# Fitting a nanobody to a Nif11-like domain

How can a nanobody grip a helical surface where small side chains and hydrophobic patches lie between flexible, positively charged lysines? That is the problem posed by this putative Nif11-like leader peptide domain protein from an unclassified *Synechococcus*. All structures and binding effects here are computational predictions, not measurements.

Target sequence: MTDSSPSNKLINFCKLLDESNDLQSQIKQATTPKQIIAIAASNGRKISYKELRIWSKELKAPYFPWAEKGNEWRRNFFS

Starting nanobody: QVQLQESGGGLVQAGGSLRLSCAKSGRGYSTYVMGWFRQAPGKEREFVAAIIWSDGTANYADSVKGRFTILRDKGMNTAYLQMNSLEPEDTAVYYCAAYLISDETDEFEDFWGQGTQVTVSS

Folding the sequences together gives this model.
């Protein structure tokens, strides 16, 4: 499934992450997608599991848990 | 069915303090995040503070950092917002919000309290 662009909610969350080392650390330490959703919600940003999974290939910033990992690792994180 | 019971609002002079409470009741959902948003007349609802239920990590809007503290009591299923050094600009209706996960479906769902008025006079 390919969408042309991510939602404004996901974009807004990524902008917040780029501005906050503390949030980046929280996201890097996450071990499940639900933890990422909780971190976003605890900062007032609601993102869905489906959207996070769909866009995970494009979310390459070093603070994502799947950054610099292989596709198999990323798929397992979302399984 | 899930209910969020809010309390603790009221009128206070600038520089004063208030504590808001939000208690979750009902079965079938586990708490992931609880927090507050606020809305002043003519303004959009804005994020205030929230706490991750499992580990107690708290996050705050920049406008309240250093003045507000969010805490949780897992045994009472209750979150608290301690508001110190209140300013007239903090005047708003404060809404408790919870991101819960269904024990049955494993899906997230929003729940909101009824709102409580906080008025800070100068």
């Amino acid at each position: 499934m390919t969408d042309s662009s991510p939602s404004n909610k996901l974009i807004n969350f990524c902008k917040l992450l780029d501005e906050s080392n503390d949030l980046q650390s929280q996201i890097k330490q996450a071990t499940t997608p639900k933890q990422i959703i909780a971190i976003a919600a605890s900062n007032g940003r609601k993102i869905s599991y489906k959207e996070l999974r769909i866009w995970s290939k494009e979310l390459k910033a070093p603070y994502f848990p799947w950054a610099e990992k292989g596709n198999e690792w990323r798929r397992n994180f979302f399984s | 069915q899930v209910q969020l019971q809010e309390s603790g609002g009221g009128l206070v002079q600038a520089g004063g303090s208030l504590r808001l409470s939000c208690a979750k009741s009902g079965r079938g959902y586990s708490t992931y995040v609880m927090g507050w948003f606020r809305q002043a007349p003519g303004k959009e609802r804005e994020f205030v503070a929230a706490i991750i239920w499992s580990d107690g990590t708290a996050n705050y809007a920049d406008s309240v950092k250093g003045r507000f503290t969010i805490l949780r009591d897992k045994g009472m299923n209750t979150a608290y917002l301690q508001m110190n050094s209140l300013e007239p600009e903090d005047t708003a209706v404060y809404y408790c919000a919870a991101y819960l996960i269904s024990d049955e479906t494993d899906e997230f769902e929003d729940f909101w309290g009824q709102g409580t008025q906080v008025t800070v006079s100068s």

Numbering is sequential along each chain, rather than by an antibody scheme. Every substitution is in the binder, and each mutant is compared with the parent, the best design up to that point.

## The central helix and its flanking lysines

Q: Do isoleucine in place of Val33 and serine in place of Thr57 make the binder stickier?

A: No, it is predicted to be far less sticky. Val33 in CDR1 rests on target Ala38, Ala41 and Ser42, while Thr57 in CDR2 only grazes target Gln26. The mutant has no reliable pose. Isoleucine may crowd the helix, but the effects cannot be separated.

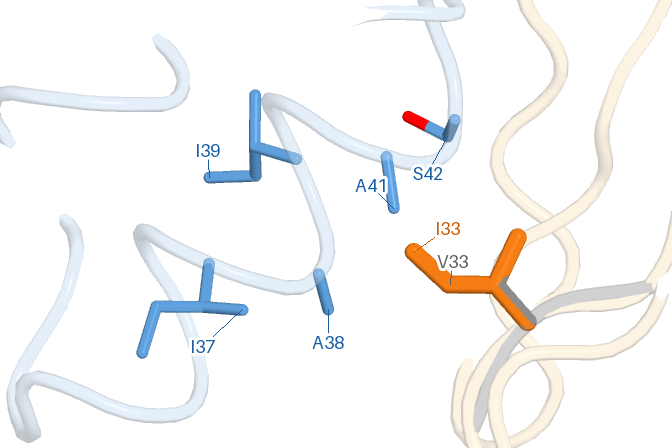
Isoleucine in place of Val33, overlaid on the parent's pose near target Ala38, Ala41 and Ser42, with the old side chain gray, the new one orange and target residues blue. Each close-up shows one of several predicted models, with close polar atoms joined by dashes; the text counts only contacts that most of the models share.

Q: Do lysine in place of Asn59 and tyrosine in place of Asp106 gain affinity?

A: No, predicted affinity falls sharply. Asn59 in CDR2 hydrogen-bonds to target Ser42, and Asp106 in CDR3 forms a salt bridge with target Lys34. No convincing complex emerges, perhaps because a compact polar contact is disturbed or the added positive charge suits these lysines poorly.

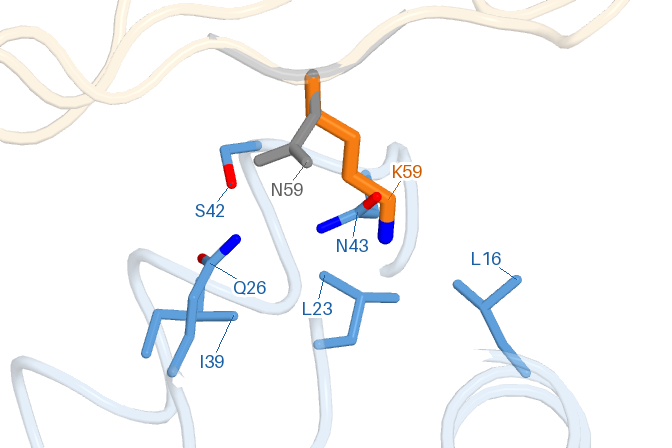
Lysine in place of Asn59, overlaid on the parent's pose near target Gln26, Ser42 and Asn43.

Q: Is the mutant with glutamate in place of Tyr99 predicted to bind more strongly?

A: No, it appears to bind much more weakly. This CDR3 ring lies against target Ala41 and Lys46, and without it the pose becomes uncertain. A charge that could attract lysine apparently cannot replace broad aromatic packing.

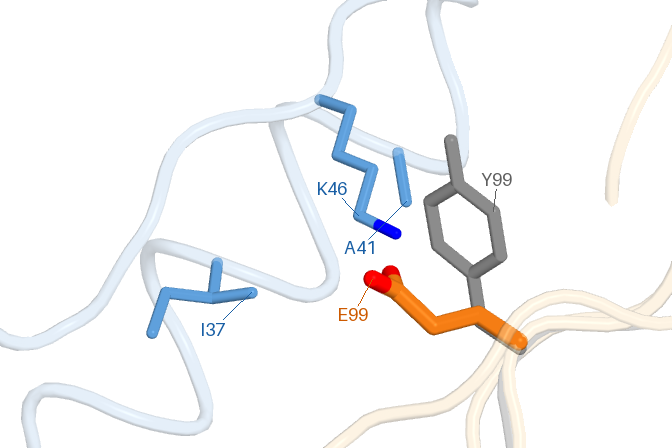
Glutamate in place of Tyr99, with target Ile37, Ala41 and Lys46.

Q: Is aspartate in place of Tyr32 likely to hurt the interaction?

A: No, it should help, and it is carried forward. Tyrosine merely leans on target Lys34, whereas aspartate adds a salt bridge, a plausible source of the gain. CDR3 also adjusts: binder Asp106 and Phe108 leave that lysine, while binder Ile101 settles onto target Ile37 and Ala38.

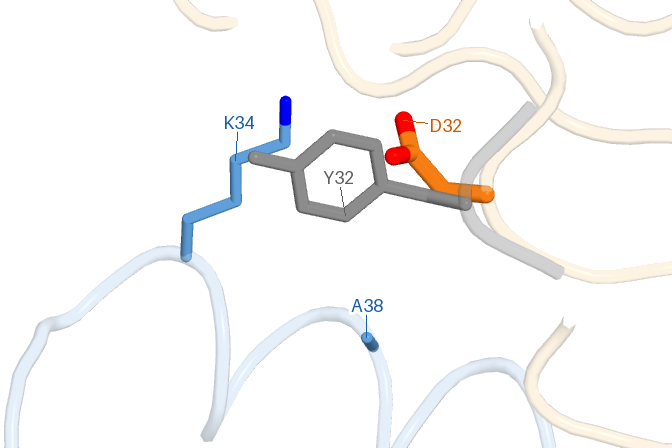
Aspartate in place of Tyr32, with target Lys34 and Ala38.

Q: Do glutamate in place of Asp103 and tryptophan in place of Asp110 make the binder stickier?

A: No, the model makes it less sticky. These CDR3 aspartates form salt bridges with target Lys34 and Lys46, respectively. Glu103 finds no steady partner, Trp110 lies on target Ala41, and binder Ile101 leaves target Ile37 and Ala38. The new packing seems insufficient compensation.

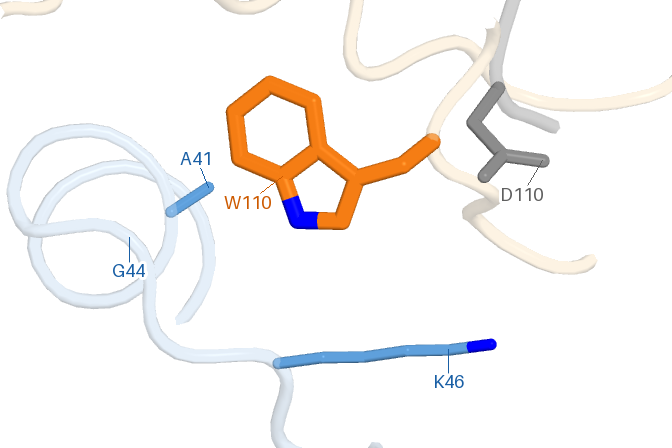
Tryptophan in place of Asp110, with target Ala41, Gly44 and Lys46.

Q: Is glutamate in place of Asp110 a gain-of-affinity substitution?

A: No, predicted affinity is about unchanged, so the parent stays. Glutamate keeps the salt bridge and packs against target Lys46, while binder Tyr99 loses touch with that lysine. The trade looks even.

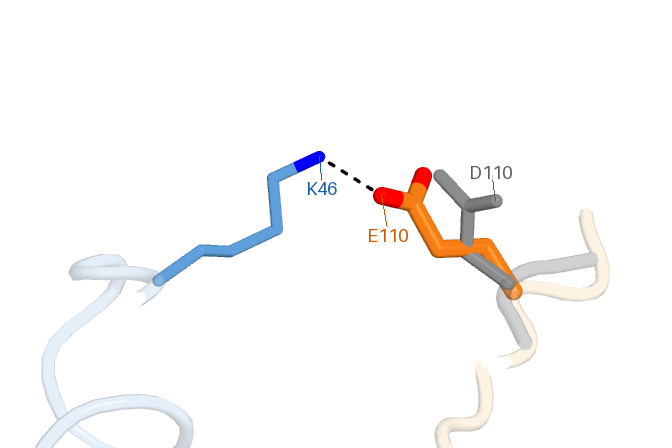
Glutamate in place of Asp110, with target Lys46.

## Around target Ser42 and across to CDR3

Q: Is the mutant with valine in place of Ala50 and glutamate in place of Thr57 predicted to bind more strongly?

A: No, it appears far weaker. Ala50 in CDR2 already presses on target Ser42, and Thr57 brushes target Gln26. No dependable pose remains. Branched valine may not fit, though the new charge could also be responsible.

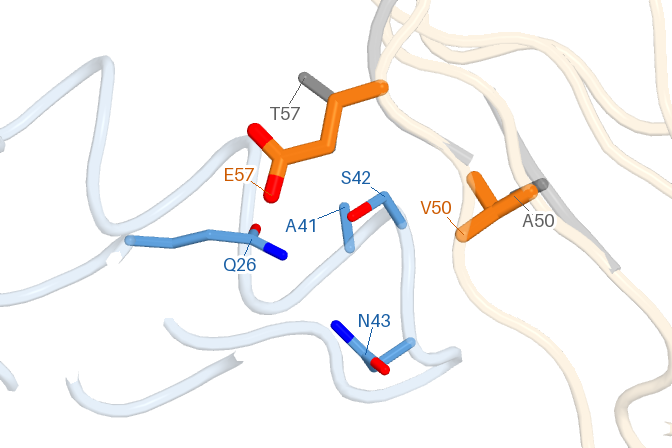
Valine in place of Ala50 and glutamate in place of Thr57, overlaid on the parent's pose near target Gln26 and Ser42.

Q: Are glycine in place of Ala50 and serine in place of Glu104 likely to hurt the interaction?

A: No, they should help, and both are kept. Glycine scarcely reaches target Ser42, on which alanine pressed. In CDR3, Ser104 grazes target Tyr49, where glutamate had no steady contact. Removing a methyl group may let the helix seat better, but this pair alone cannot assign credit.

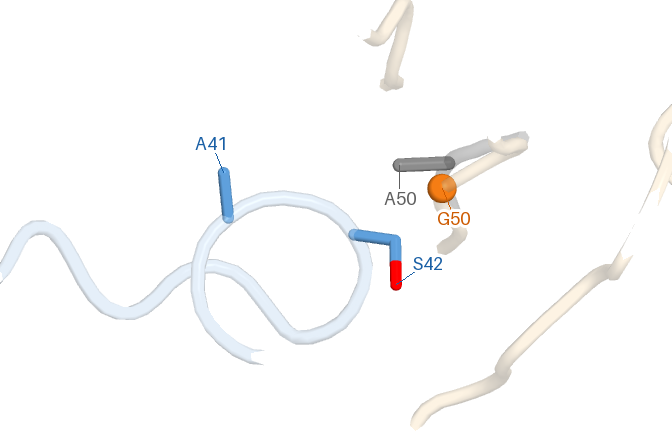
Glycine in place of Ala50, with target Ala41 and Ser42.

Q: Do tryptophan in place of Val33 and tryptophan in place of Asp106 make the binder stickier?

A: No, it is predicted to be much less sticky. Val33 sits against the central helix, and Asp106 now hydrogen-bonds to the backbone of target Lys50. The mutant cannot be placed confidently, and either bulky ring could be obstructing it.

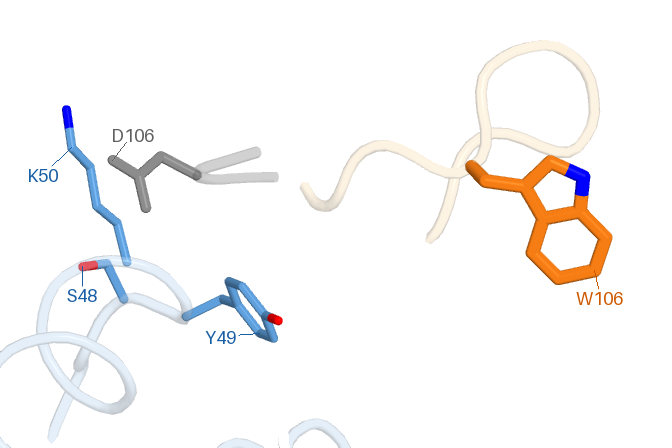
Tryptophan in place of Asp106, overlaid on the parent's pose near target Ser48, Tyr49 and Lys50.

Q: Do threonine in place of Ile51 and glutamine in place of Asn59 gain affinity?

A: No, they reduce predicted affinity. Binder position 51 only skims target Ser42 either way. Asn59 hydrogen-bonds to target Gln26 and Ser42, but Gln59 merely packs on target Ser42 and Asn43. The longer amide probably misses the bonding geometry, although Thr51 may contribute.

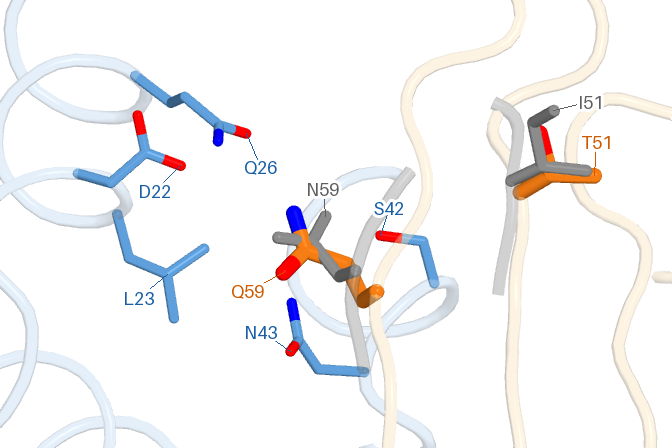
Glutamine in place of Asn59 and threonine in place of Ile51, with target Gln26, Ser42 and Asn43.

Q: Is the mutant with alanine in place of Gly50 predicted to bind more strongly?

A: No, it appears weaker. The restored methyl group packs on target Ser42, which glycine hardly touches. This isolated reversal supports glycine's share in the earlier gain and suggests that the extra contact amounts to crowding.

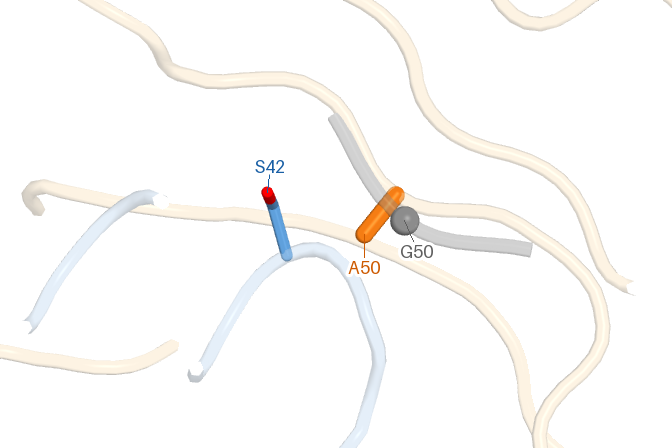
Alanine in place of Gly50, with target Ser42.

## CDR3 and its neighboring loops

Q: Is glycine in place of Asp106 likely to hurt the interaction?

A: No, the predicted interaction stays about the same, and the parent is retained. The hydrogen bond to the backbone of target Lys50 gives way to glancing contact with target Ile37 and Tyr49. Binder Asp103 regains its salt bridge with target Lys34, possibly offsetting the loss.

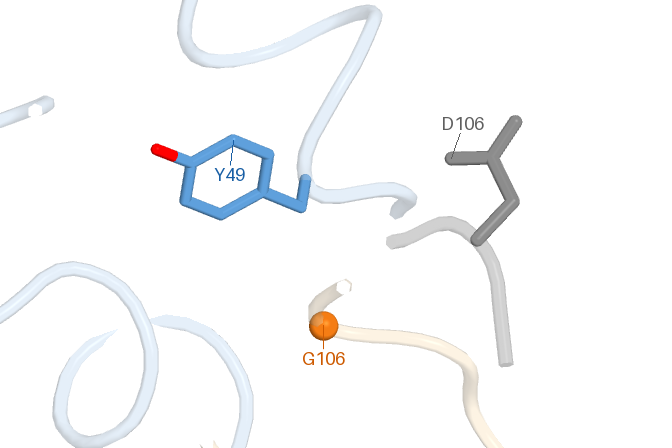
Glycine in place of Asp106 near target Tyr49, with the parent overlaid on the mutant's pose.

Q: Does asparagine in place of Asp106 make the binder stickier?

A: Yes, it is predicted to be stickier and becomes the parent. Leaving target Lys50, the residue hydrogen-bonds to the backbone of target Lys34 and packs on target Tyr49. Binder Asp103 again pairs with target Lys34, but it did so with glycine too, so the amide's own contacts likely matter.

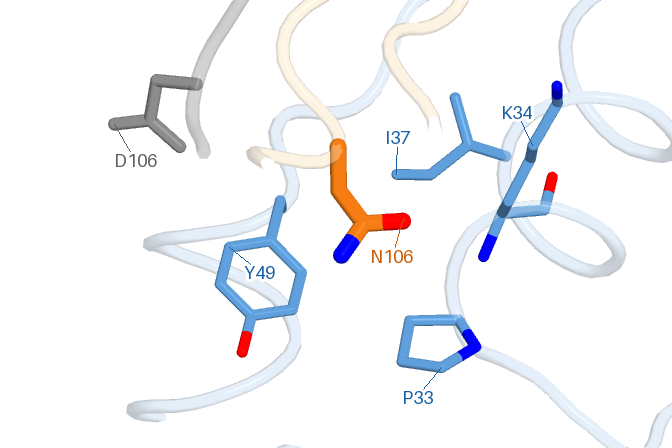
Asparagine in place of Asp106 near target Lys34, Ile37 and Tyr49, with the parent overlaid on the mutant's pose.

Q: Do threonine in place of Ile101 and tryptophan in place of Asp110 gain affinity?

A: No, computed affinity drops. Ile101 covers target Lys34, Ile37 and Ala38 and bonds to that lysine through its backbone; smaller, polar threonine only brushes the lysine. Trp110 trades the salt bridge with target Lys46 for packing there and on target Ala41. Binder Asp103 and Asn106 also lose their contacts, suggesting a wider disturbance of CDR3.

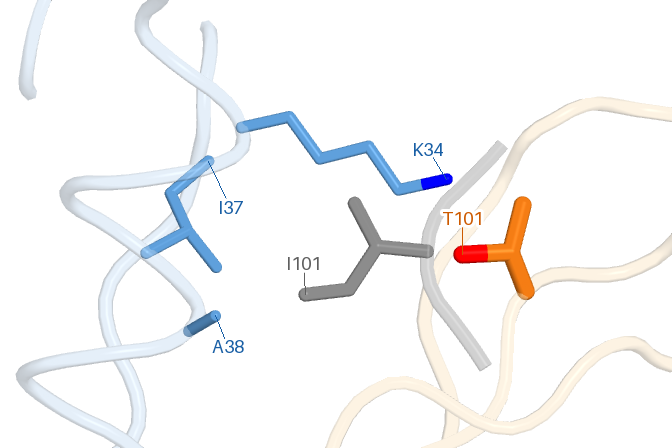
Threonine in place of Ile101, with target Lys34, Ile37 and Ala38.

Q: Is the mutant with proline in place of Ile52 and arginine in place of Tyr99 predicted to bind more strongly?

A: No, it appears far weaker, with no trustworthy pose. Ile52 covers target Ile39 and Ser42, and Tyr99 covers target Ala41. Proline could distort CDR2, while arginine puts positive charge near target Lys46.

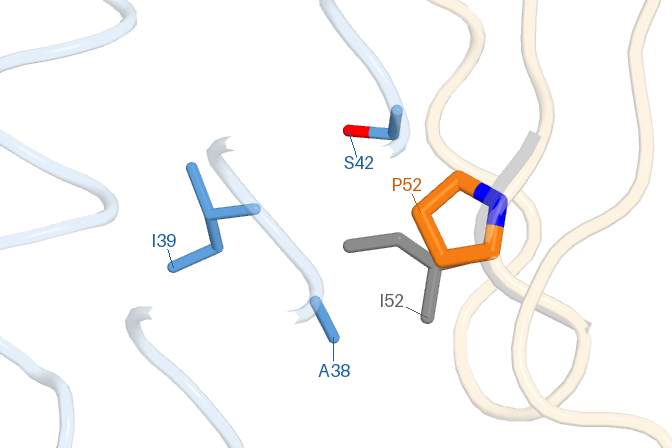
Proline in place of Ile52, overlaid on the parent's pose near target Ala38, Ile39 and Ser42.

Q: Are tyrosine in place of Asp32 and proline in place of Gly50 likely to hurt the interaction?

A: Yes, they likely hurt it badly. Tyrosine cannot form the salt bridge with target Lys34, and proline adds a rigid ring beside target Ser42. The pose is unresolved. Since the starting binder docked with Tyr32, proline is the stronger suspect.

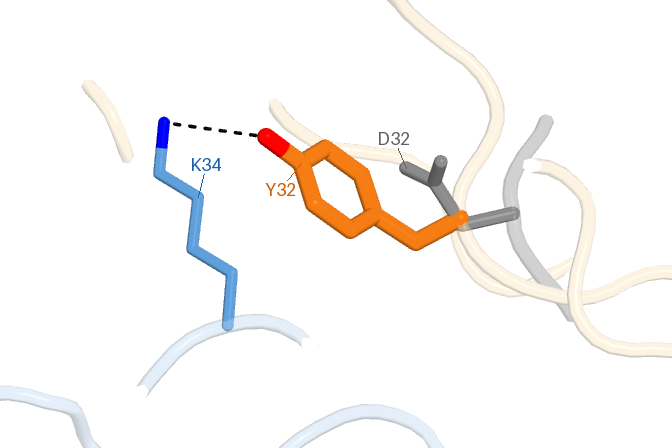
Tyrosine in place of Asp32, with target Lys34.

Q: Do leucine in place of Phe108 and glutamine in place of Asp110 make the binder stickier?

A: Yes, it is modelled as stickier, and both are carried forward. Leucine keeps phenylalanine's contact with target Lys46 and also reaches target Ile37. Glutamine exchanges the salt bridge with that lysine for a hydrogen bond and packing. Better shape fit may explain the gain, but neither substitution is isolated.

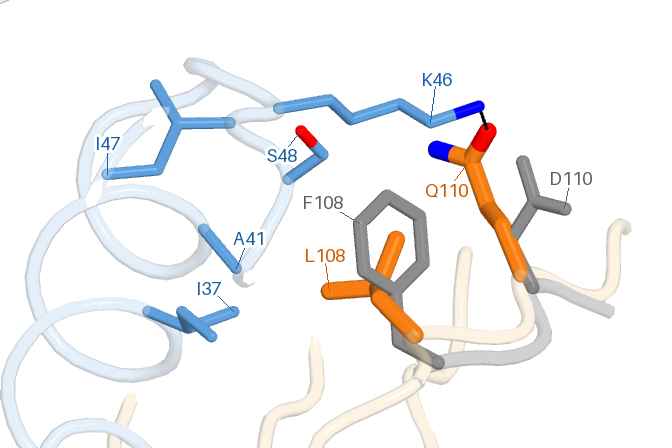
Leucine in place of Phe108 and glutamine in place of Asp110, with target Ile37, Ala41 and Lys46.

Q: Is aspartate in place of Asn106 a gain-of-affinity substitution?

A: No, it reduces predicted affinity. Packing on target Tyr49 survives, but the hydrogen bond to the backbone of target Lys34 disappears. Asparagine can donate to a backbone carbonyl and charged aspartate cannot, which probably explains the difference.

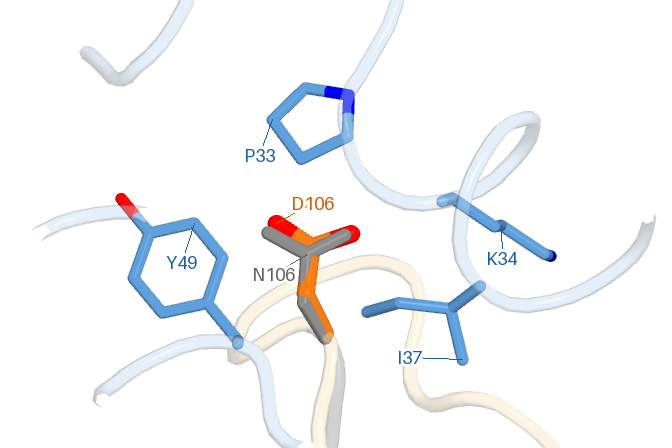
Aspartate in place of Asn106, with target Lys34, Ile37 and Tyr49.

## The whole interface

The best design carries the substitutions Asp32, Gly50, Ser104, Asn106, Leu108 and Gln110. It has a confidently modelled interface and is predicted to bind far better than the starting nanobody.

Final sequence: QVQLQESGGGLVQAGGSLRLSCAKSGRGYSTDVMGWFRQAPGKEREFVAGIIWSDGTANYADSVKGRFTILRDKGMNTAYLQMNSLEPEDTAVYYCAAYLISDSTNELEQFWGQGTQVTVSS

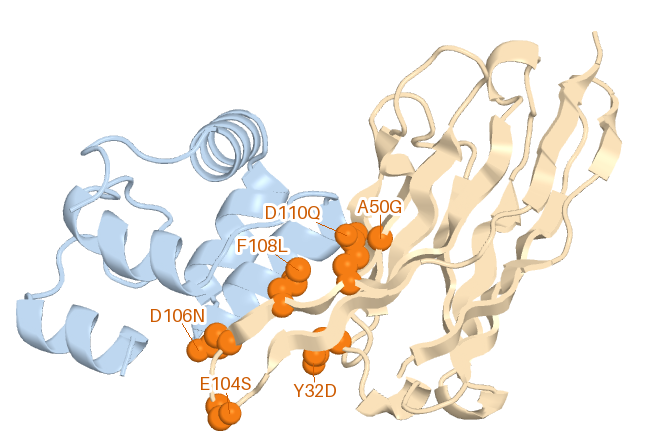
The final complex, with the target pale blue, the binder pale orange and the side chains that differ from the start as orange spheres.

Around target Lys34, the predictions favor short acids at binder positions 32 and 103, with a neutral amide at 106 to meet the backbone. Target Lys46 need not have an acidic partner, since binder Gln110 serves well alongside Leu108.

Along the central helix, they favor close hydrophobic packing from binder Val33, Ile52, Ile101 and Leu108, plus the rings of Tyr99 and framework Phe47. Near target Ser42, they favor glycine at binder position 50 and asparagine at 59.

They argue against added bulk at binder position 50, charge at 99 and an acid at 106. On the weaker evidence of paired substitutions, they also disfavor larger residues at 33 and 59, threonine at 101, proline in CDR2 and large aromatics at 106 or 110.